# Fitting a helical minibinder to a polar site on an XRE family regulator

How do you grip a surface with so little grease on it? The target, a DNA-binding XRE family transcriptional regulator from Actinomycetes, offers histidine and tyrosine rings among mostly charged and polar groups, so an 84-residue minibinder has to compete with water for them.

Target sequence: MTFGDRMREYRDHRGWSLGDLARATHYSRGHLSNVENGRKTPTEELVRACDRALRAKGELIGAFEARP

Starting binder: DEELEFIREVLRRLRREVPGNPRLYRRAYRLYLRVLRRRRAQAAGGASAEEEDELDDLEAQLAAALNRLDEYVERRRREEEEAA

The two are predicted to dock like this:
């Protein structure tokens, strides 16, 4: 399971569109979509912003740090 | 491209400086982000894939800076409430 899959999972659980996440984090919908589908490697800053916005309680940060 | 280089230089300076006026910095970053997005929309279809990737990275750096400022402002507000 990729980081992008985890991010989408938390976003879906919150009931948020990519537009909702974009508004909360200031990242563009396109950039976030590319991260979710694996086209772009997320930065630590993006991961922290998404974790906070989605109230993932550090789980997205942990998923990012567990990457090979 | 003089406008893009100016935005990059602003980002480098603001990373090094402690924001004495975080609301002003947040407004400036929002303005730069809006300018960059408008410019990318006007250039749509004319940029190479590599150019689009570079612009996307710059936009993400602006977003990262805004997130850091939001966190800073939120922490300072909480600290002020605790001191009162």
């Amino acid at each position: 399971m990729t980081f992008g899959d985890r991010m989408r999972e938390y976003r879906d659980h919150r009931g948020w569109s990519l537009g909702d996440l974009a508004r909360a984090t200031h990242y563009s919908r396109g950039h976030l979509s590319n991260v979710e589908n694996g086209r772009k490697t997320p930065t630590e800053e993006l991961v922290r912003a998404c974790d906070r916005a989605l109230r993932a309680k550090g789980e997205l940060i942990g998923a990012f740090e567990a990457r090979p | 491209d003089e406008e893009l280089e100016f935005i990059r230089e602003v980002l480098r300076r603001l990373r090094r400086e402690v924001p004495g006026n975080p609301r002003l910095y947040r407004r400036a970053y929002r303005l730069y982000l809006r300018v960059l997005r408008r410019r990318r929309a006007q250039a749509a279809g004319g940029a190479s894939a590599e150019e689009e990737d570079e612009l996307d990275d710059l936009e993400a750096q602006l977003a990262a800076a805004l997130n850091r400022l939001d966190e800073y402002v939120e922490r300072r507000r909480r600290e002020e409430e605790e001191a009162a």

None of these binders has been made or assayed; structures and outcomes are all computed.

Initially, the binder's third helix makes most of the contacts, running from target K40 and H31 across the H26–Y27 loop to T25. Every mutation is on the binder and is compared with the baseline, the best design so far.

## Step 1: E59R

E59R, predicted call: much worse. On helix 3, E59 only grazes target S28, yet arginine leaves no reliable pose. A long, positive side chain may sit badly near target R29.

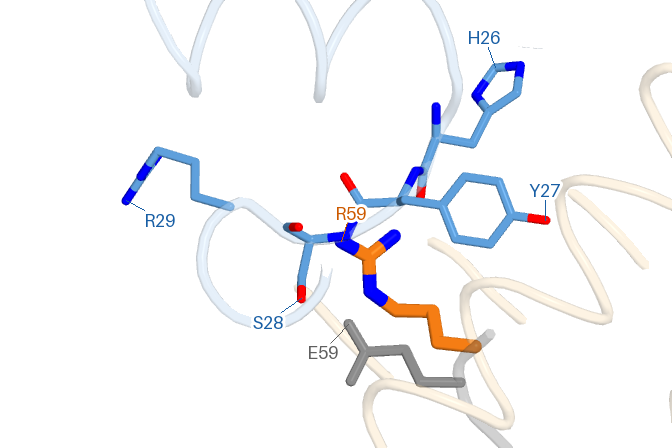
E59R overlaid on the earlier pose near target S28 and R29, with the old side chain gray, the new one orange and target residues blue. Here and below, any dashes link polar atoms that lie close in one sampled model; the discussion ignores those that don't recur across predictions.

## Step 2: D56F and N67Y

Annotation for the binder: D56F with N67Y makes it bind far worse in the model. D56 hydrogen-bonds to target H31 and salt-bridges target K40, while N67 hydrogen-bonds to the backbone of target T25. Two compact polar anchors become bulky rings, and either change could explain why the pose turns uncertain.

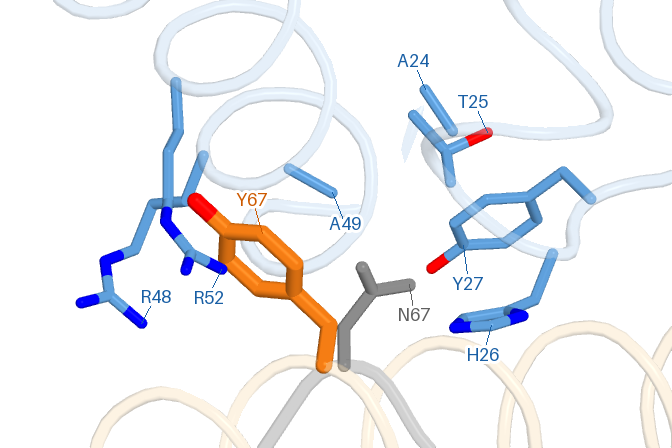
N67Y overlaid on the earlier pose near target T25 and A49.

## Step 3: D56Q and A64R

In the presence of D56Q and A64R, predicted binding appears greatly diminished, with no dependable pose. Glutamine lacks the charge that pairs with target K40, and arginine may be too large where A64 rests against target E45.

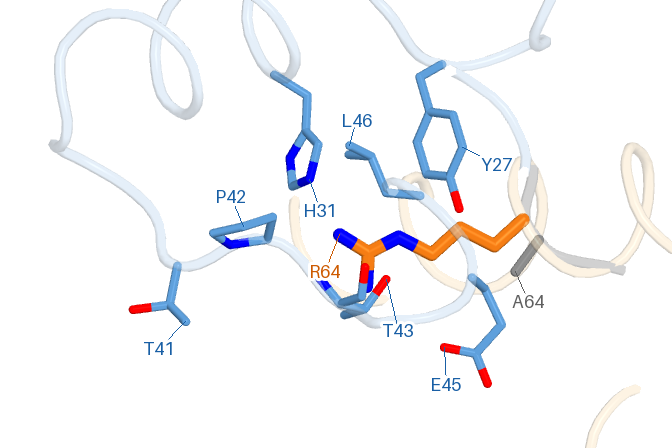
A64R overlaid on the earlier pose near target T43 and E45.

## Step 4: A60Q and A63G

Summary line: A60Q plus A63G and predicted binding. Direction: steeply downward. Both alanines touch target Y27, and A63 also meets target H26. The variant has no convincing pose: glutamine may crowd the tyrosine, while glycine removes a packing methyl and tends to loosen helices.

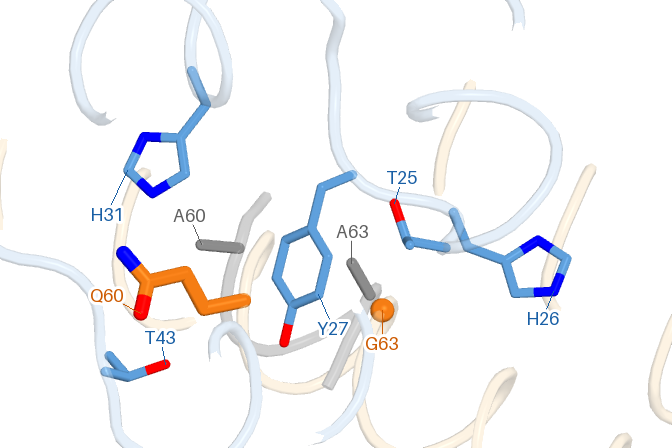
A60Q and A63G near target H26 and Y27.

## Step 5: A63R and E71D

With A63R and E71D, the modelled complex seems much more loosely bound, and its geometry is unresolved. I suspect arginine cannot fit A63's spot against the target rings, though shortening E71, which brushes target R52, could contribute.

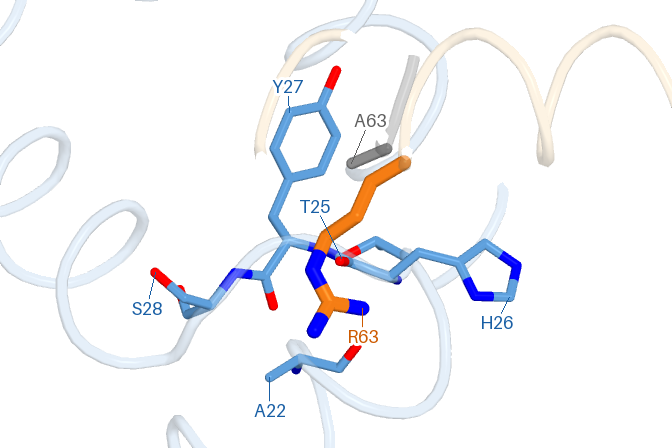
A63R overlaid on the earlier pose near target H26 and Y27.

## Step 6: A41R and S48T

The thing to know about A41R and S48T is that they leave the predicted interaction about the same. These positions, in helix 2 and the following loop, make no lasting target contact before or after.

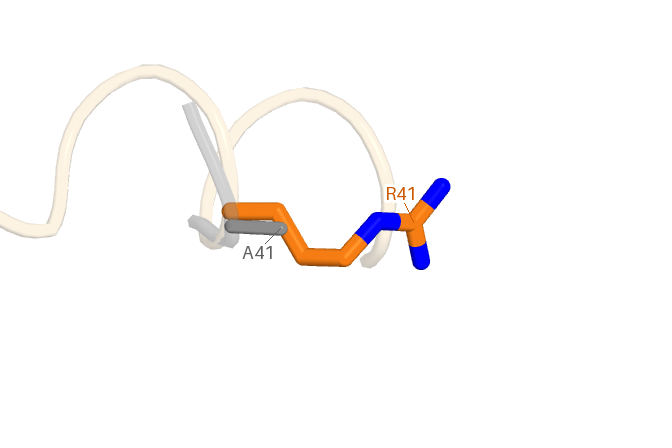
A41R, with no target residue close enough to draw.

## Step 7: R30Q, D53E and L66Y

R30Q, D53E and L66Y, predicted call: no real difference. E53 keeps the salt bridge to target K40, Y66 lies against target H26 as leucine does, and Q30 gives up only a glancing touch there. The baseline stays.

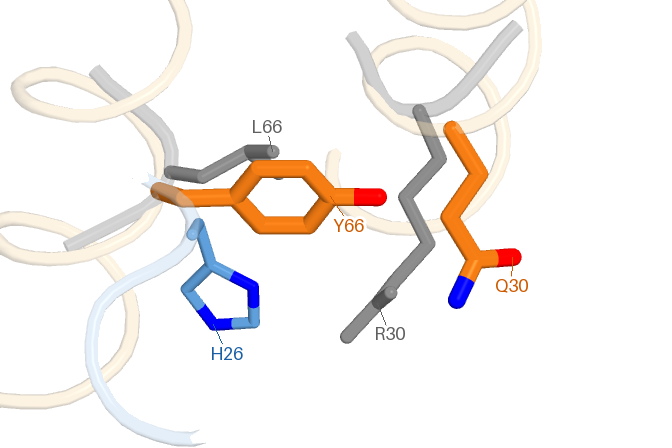
L66Y and R30Q beside target H26.

## Step 8: E59H

Annotation for the binder: E59H is expected to make it bind about the same. Histidine packs against target Y27 and S28 and hydrogen-bonds to the backbone of target H26. However, binder R37 loses its bond to that backbone and binder D57 its bridge to target K40, so gains and losses may cancel.

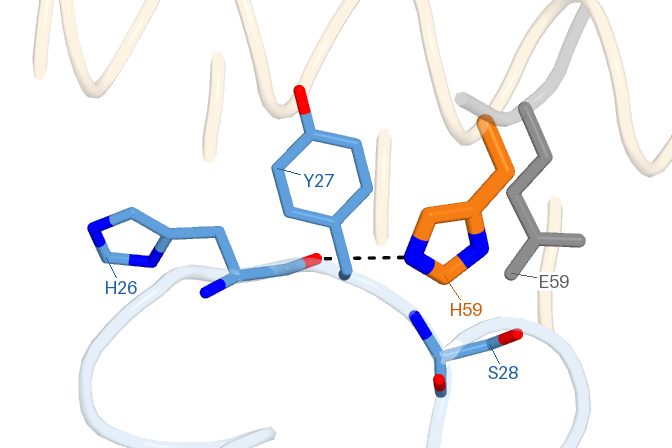
E59H beside target H26, Y27 and S28.

## Step 9: F6H and Y29E

In the presence of F6H and Y29E, predicted binding appears enhanced, and both enter the baseline. F6 has no steady target contact, but H6 packs against target R23 and hydrogen-bonds to its backbone and to target H26. Elsewhere on helix 1, E3 now meets target S28 and V10 meets target H26, while binder R37 loses its backbone bond.

A ring that can donate and accept hydrogen bonds plausibly draws helix 1 in. E29 makes no steady contact, but an indirect contribution remains possible.

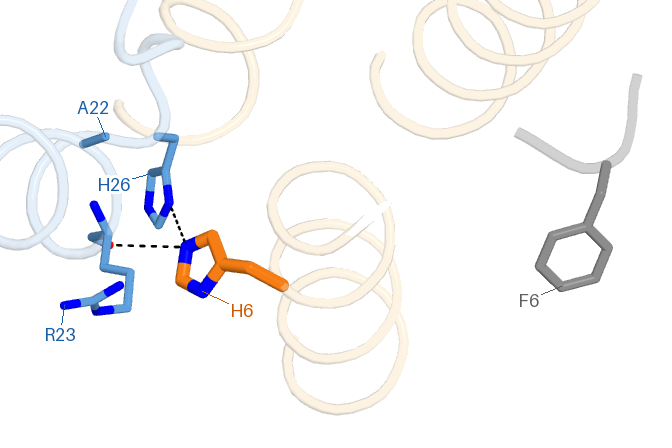
F6H near target R23 and H26, with the old binder overlaid on the new pose.

## Step 10: V10A and E59Q

Summary line: V10A plus E59Q and predicted binding. Direction: essentially none. Alanine scarcely reaches target H26, and Q59 skims target S28 as glutamate does. The binder's H6 bond to target H26 and D53 bridge to target K40 also drop out, at little apparent cost.

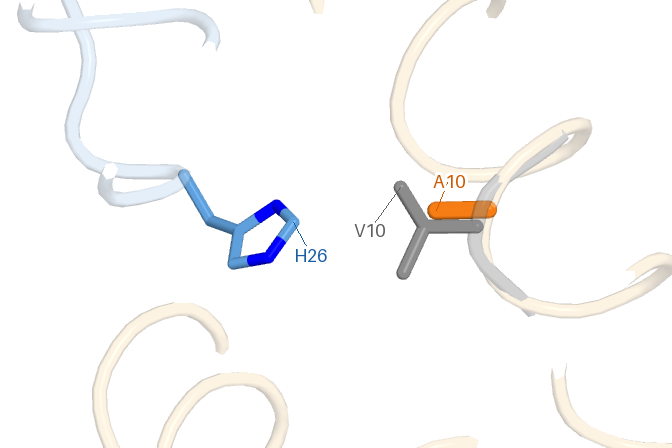
V10A beside target H26.

## Step 11: D56Q and N67S

With D56Q and N67S, the modelled complex seems far more loosely bound. Q56 still touches target H31 and finds a hydrogen bond to target N34, but loses the H31 bond and K40 bridge. Serine, apparently too short, misses the backbone of target T25.

Binder E59 gains a bond to target S28, while binder H6 loses its bond to target H26 and A64 leaves target E45. Either weakened anchor could drive the drop.

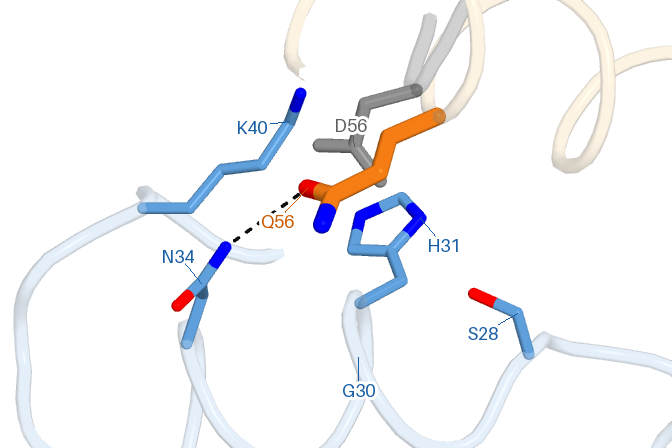
D56Q among target H31, N34 and K40.

## Step 12: E9R, V10A and R12E

The thing to know about E9R, V10A and R12E is that together they barely move the predicted interaction. Both charge reversals fall on helix 1 positions without steady target contacts, and V10's packing against target H26 again looks dispensable.

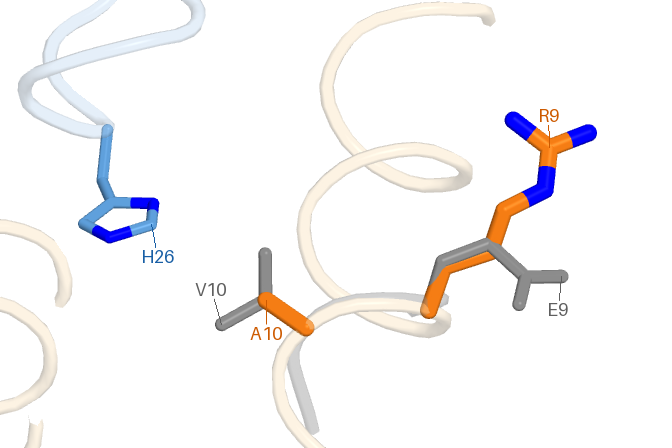
V10A and E9R, with target H26.

## Step 13: D53Y, D56N and D70R

D53Y, D56N and D70R, predicted call: much worse, with no trustworthy pose. Two acidic partners of target K40 vanish, and so does the aspartate that hydrogen-bonds to target H26. Losing so much negative charge probably suits this basic surface poorly.

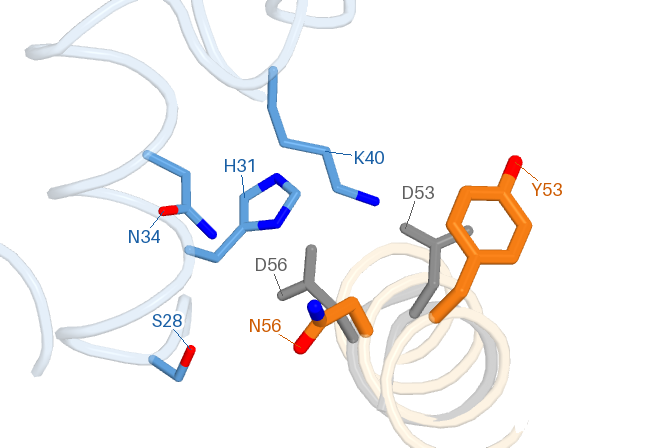
D56N and D53Y overlaid on the earlier pose near target H31 and K40.

## Step 14: R38L

Annotation for the binder: R38L makes it bind worse in the model. Neither side chain at this helix 2 position holds a target contact. Binder D53 loses its bridge to target K40, but that also happens harmlessly in step 10, so the contacts leave the decline unexplained.

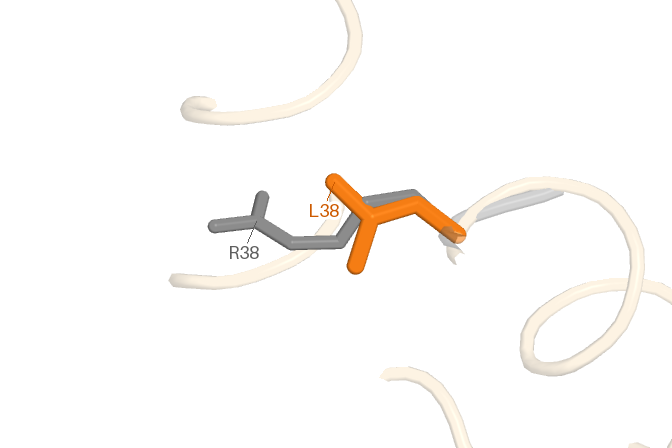
R38L, with no target residue close enough to draw.

## Step 15: I7L, V10A and V18A

In the presence of I7L, V10A and V18A, predicted binding appears enhanced, and all three join the baseline. L7 packs against target H26, which isoleucine only skims, while A10 pulls back and A18, in a loop, makes no steady contact. Leucine's branching may fit the ring better, although no variant isolates it.

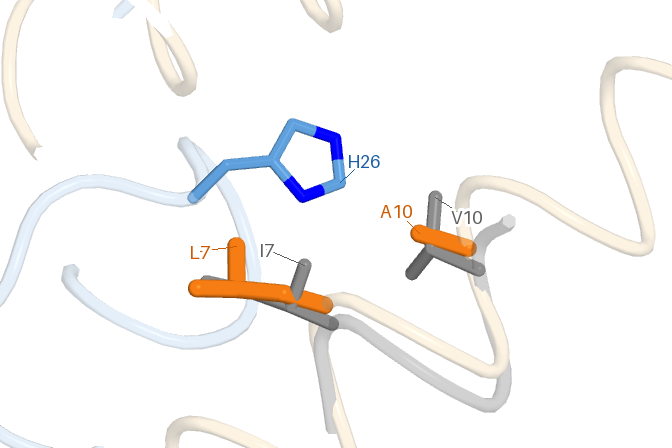
V10A and I7L beside target H26.

## Step 16: G45E

Summary line: G45E and predicted binding. Direction: upward, so it is kept. Neither residue has a steady target contact, so the contacts offer no explanation. Replacing glycine might stabilize helix 2, or the added negative charge might help at a distance.

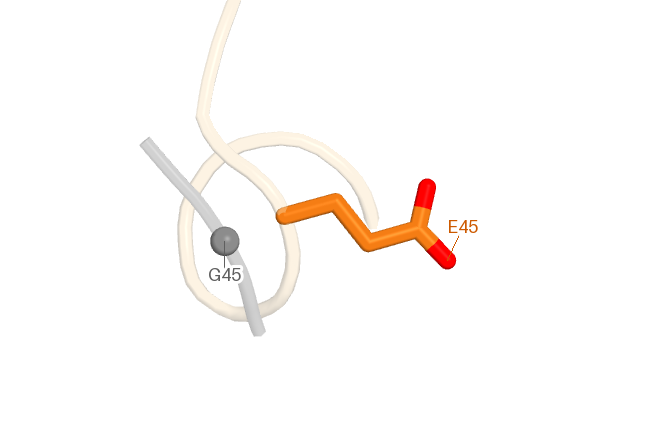
G45E, with no target residue close enough to draw.

## Step 17: E59P

With E59P, the modelled complex seems much more loosely bound. The faint contact with target S28 goes, and binder D56 loses its hold on both target H31 and K40. Proline lacks a backbone NH and probably distorts helix 3 one turn from that anchor.

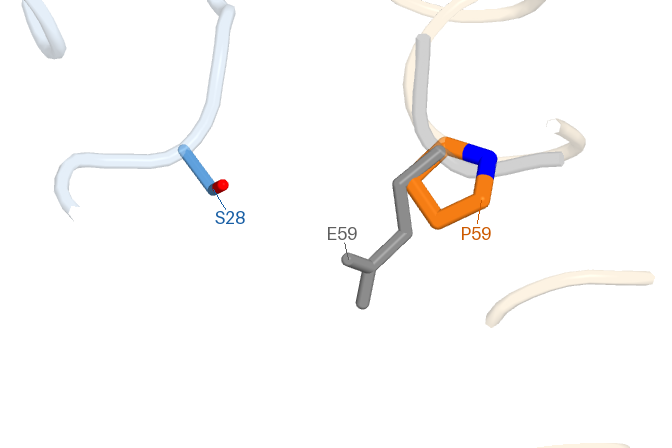
E59P near target S28.

## The final design: F6H, I7L, V10A, V18A, Y29E and G45E

The best design comes from step 16. It is predicted to bind far better than the start, with a confidently modelled interface.

Final binder: DEELEHLREALRRLRREAPGNPRLYRRAERLYLRVLRRRRAQAAEGASAEEEDELDDLEAQLAAALNRLDEYVERRRREEEEAA

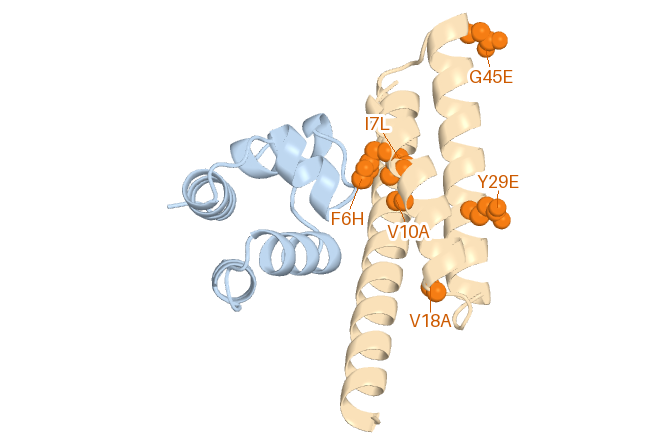
The final complex, target pale blue and binder pale orange, with side chains that differ from the start as orange spheres.

## What this target wants

The predictions favor surrounding target H26. Binder H6 and D70 hydrogen-bond to it, while L7, A63 and L66 supply packing, and tyrosine appears acceptable at 66. On helix 1, H6 also grips target R23, and E3 bonds to the backbone of target R29.

Along helix 3, they favor aspartate at 56 for target H31 and K40, asparagine at 67 for the backbone of target T25, and alanines at 60, 63 and 64, where the helix lies close against the target. Binder E71 and E74 add salt bridges to target R48 and R52. These preferences rest on contacts and combined mutations, so their individual weights are uncertain.

Away from the interface, the models favor glutamate over glycine at binder position 45 and arginine over leucine at 38. Position 59 tolerates histidine and apparently glutamine, but avoid arginine or proline there. Above all, the predictions argue against crowding the helix 3 alanines or stripping away that helix's polar anchors.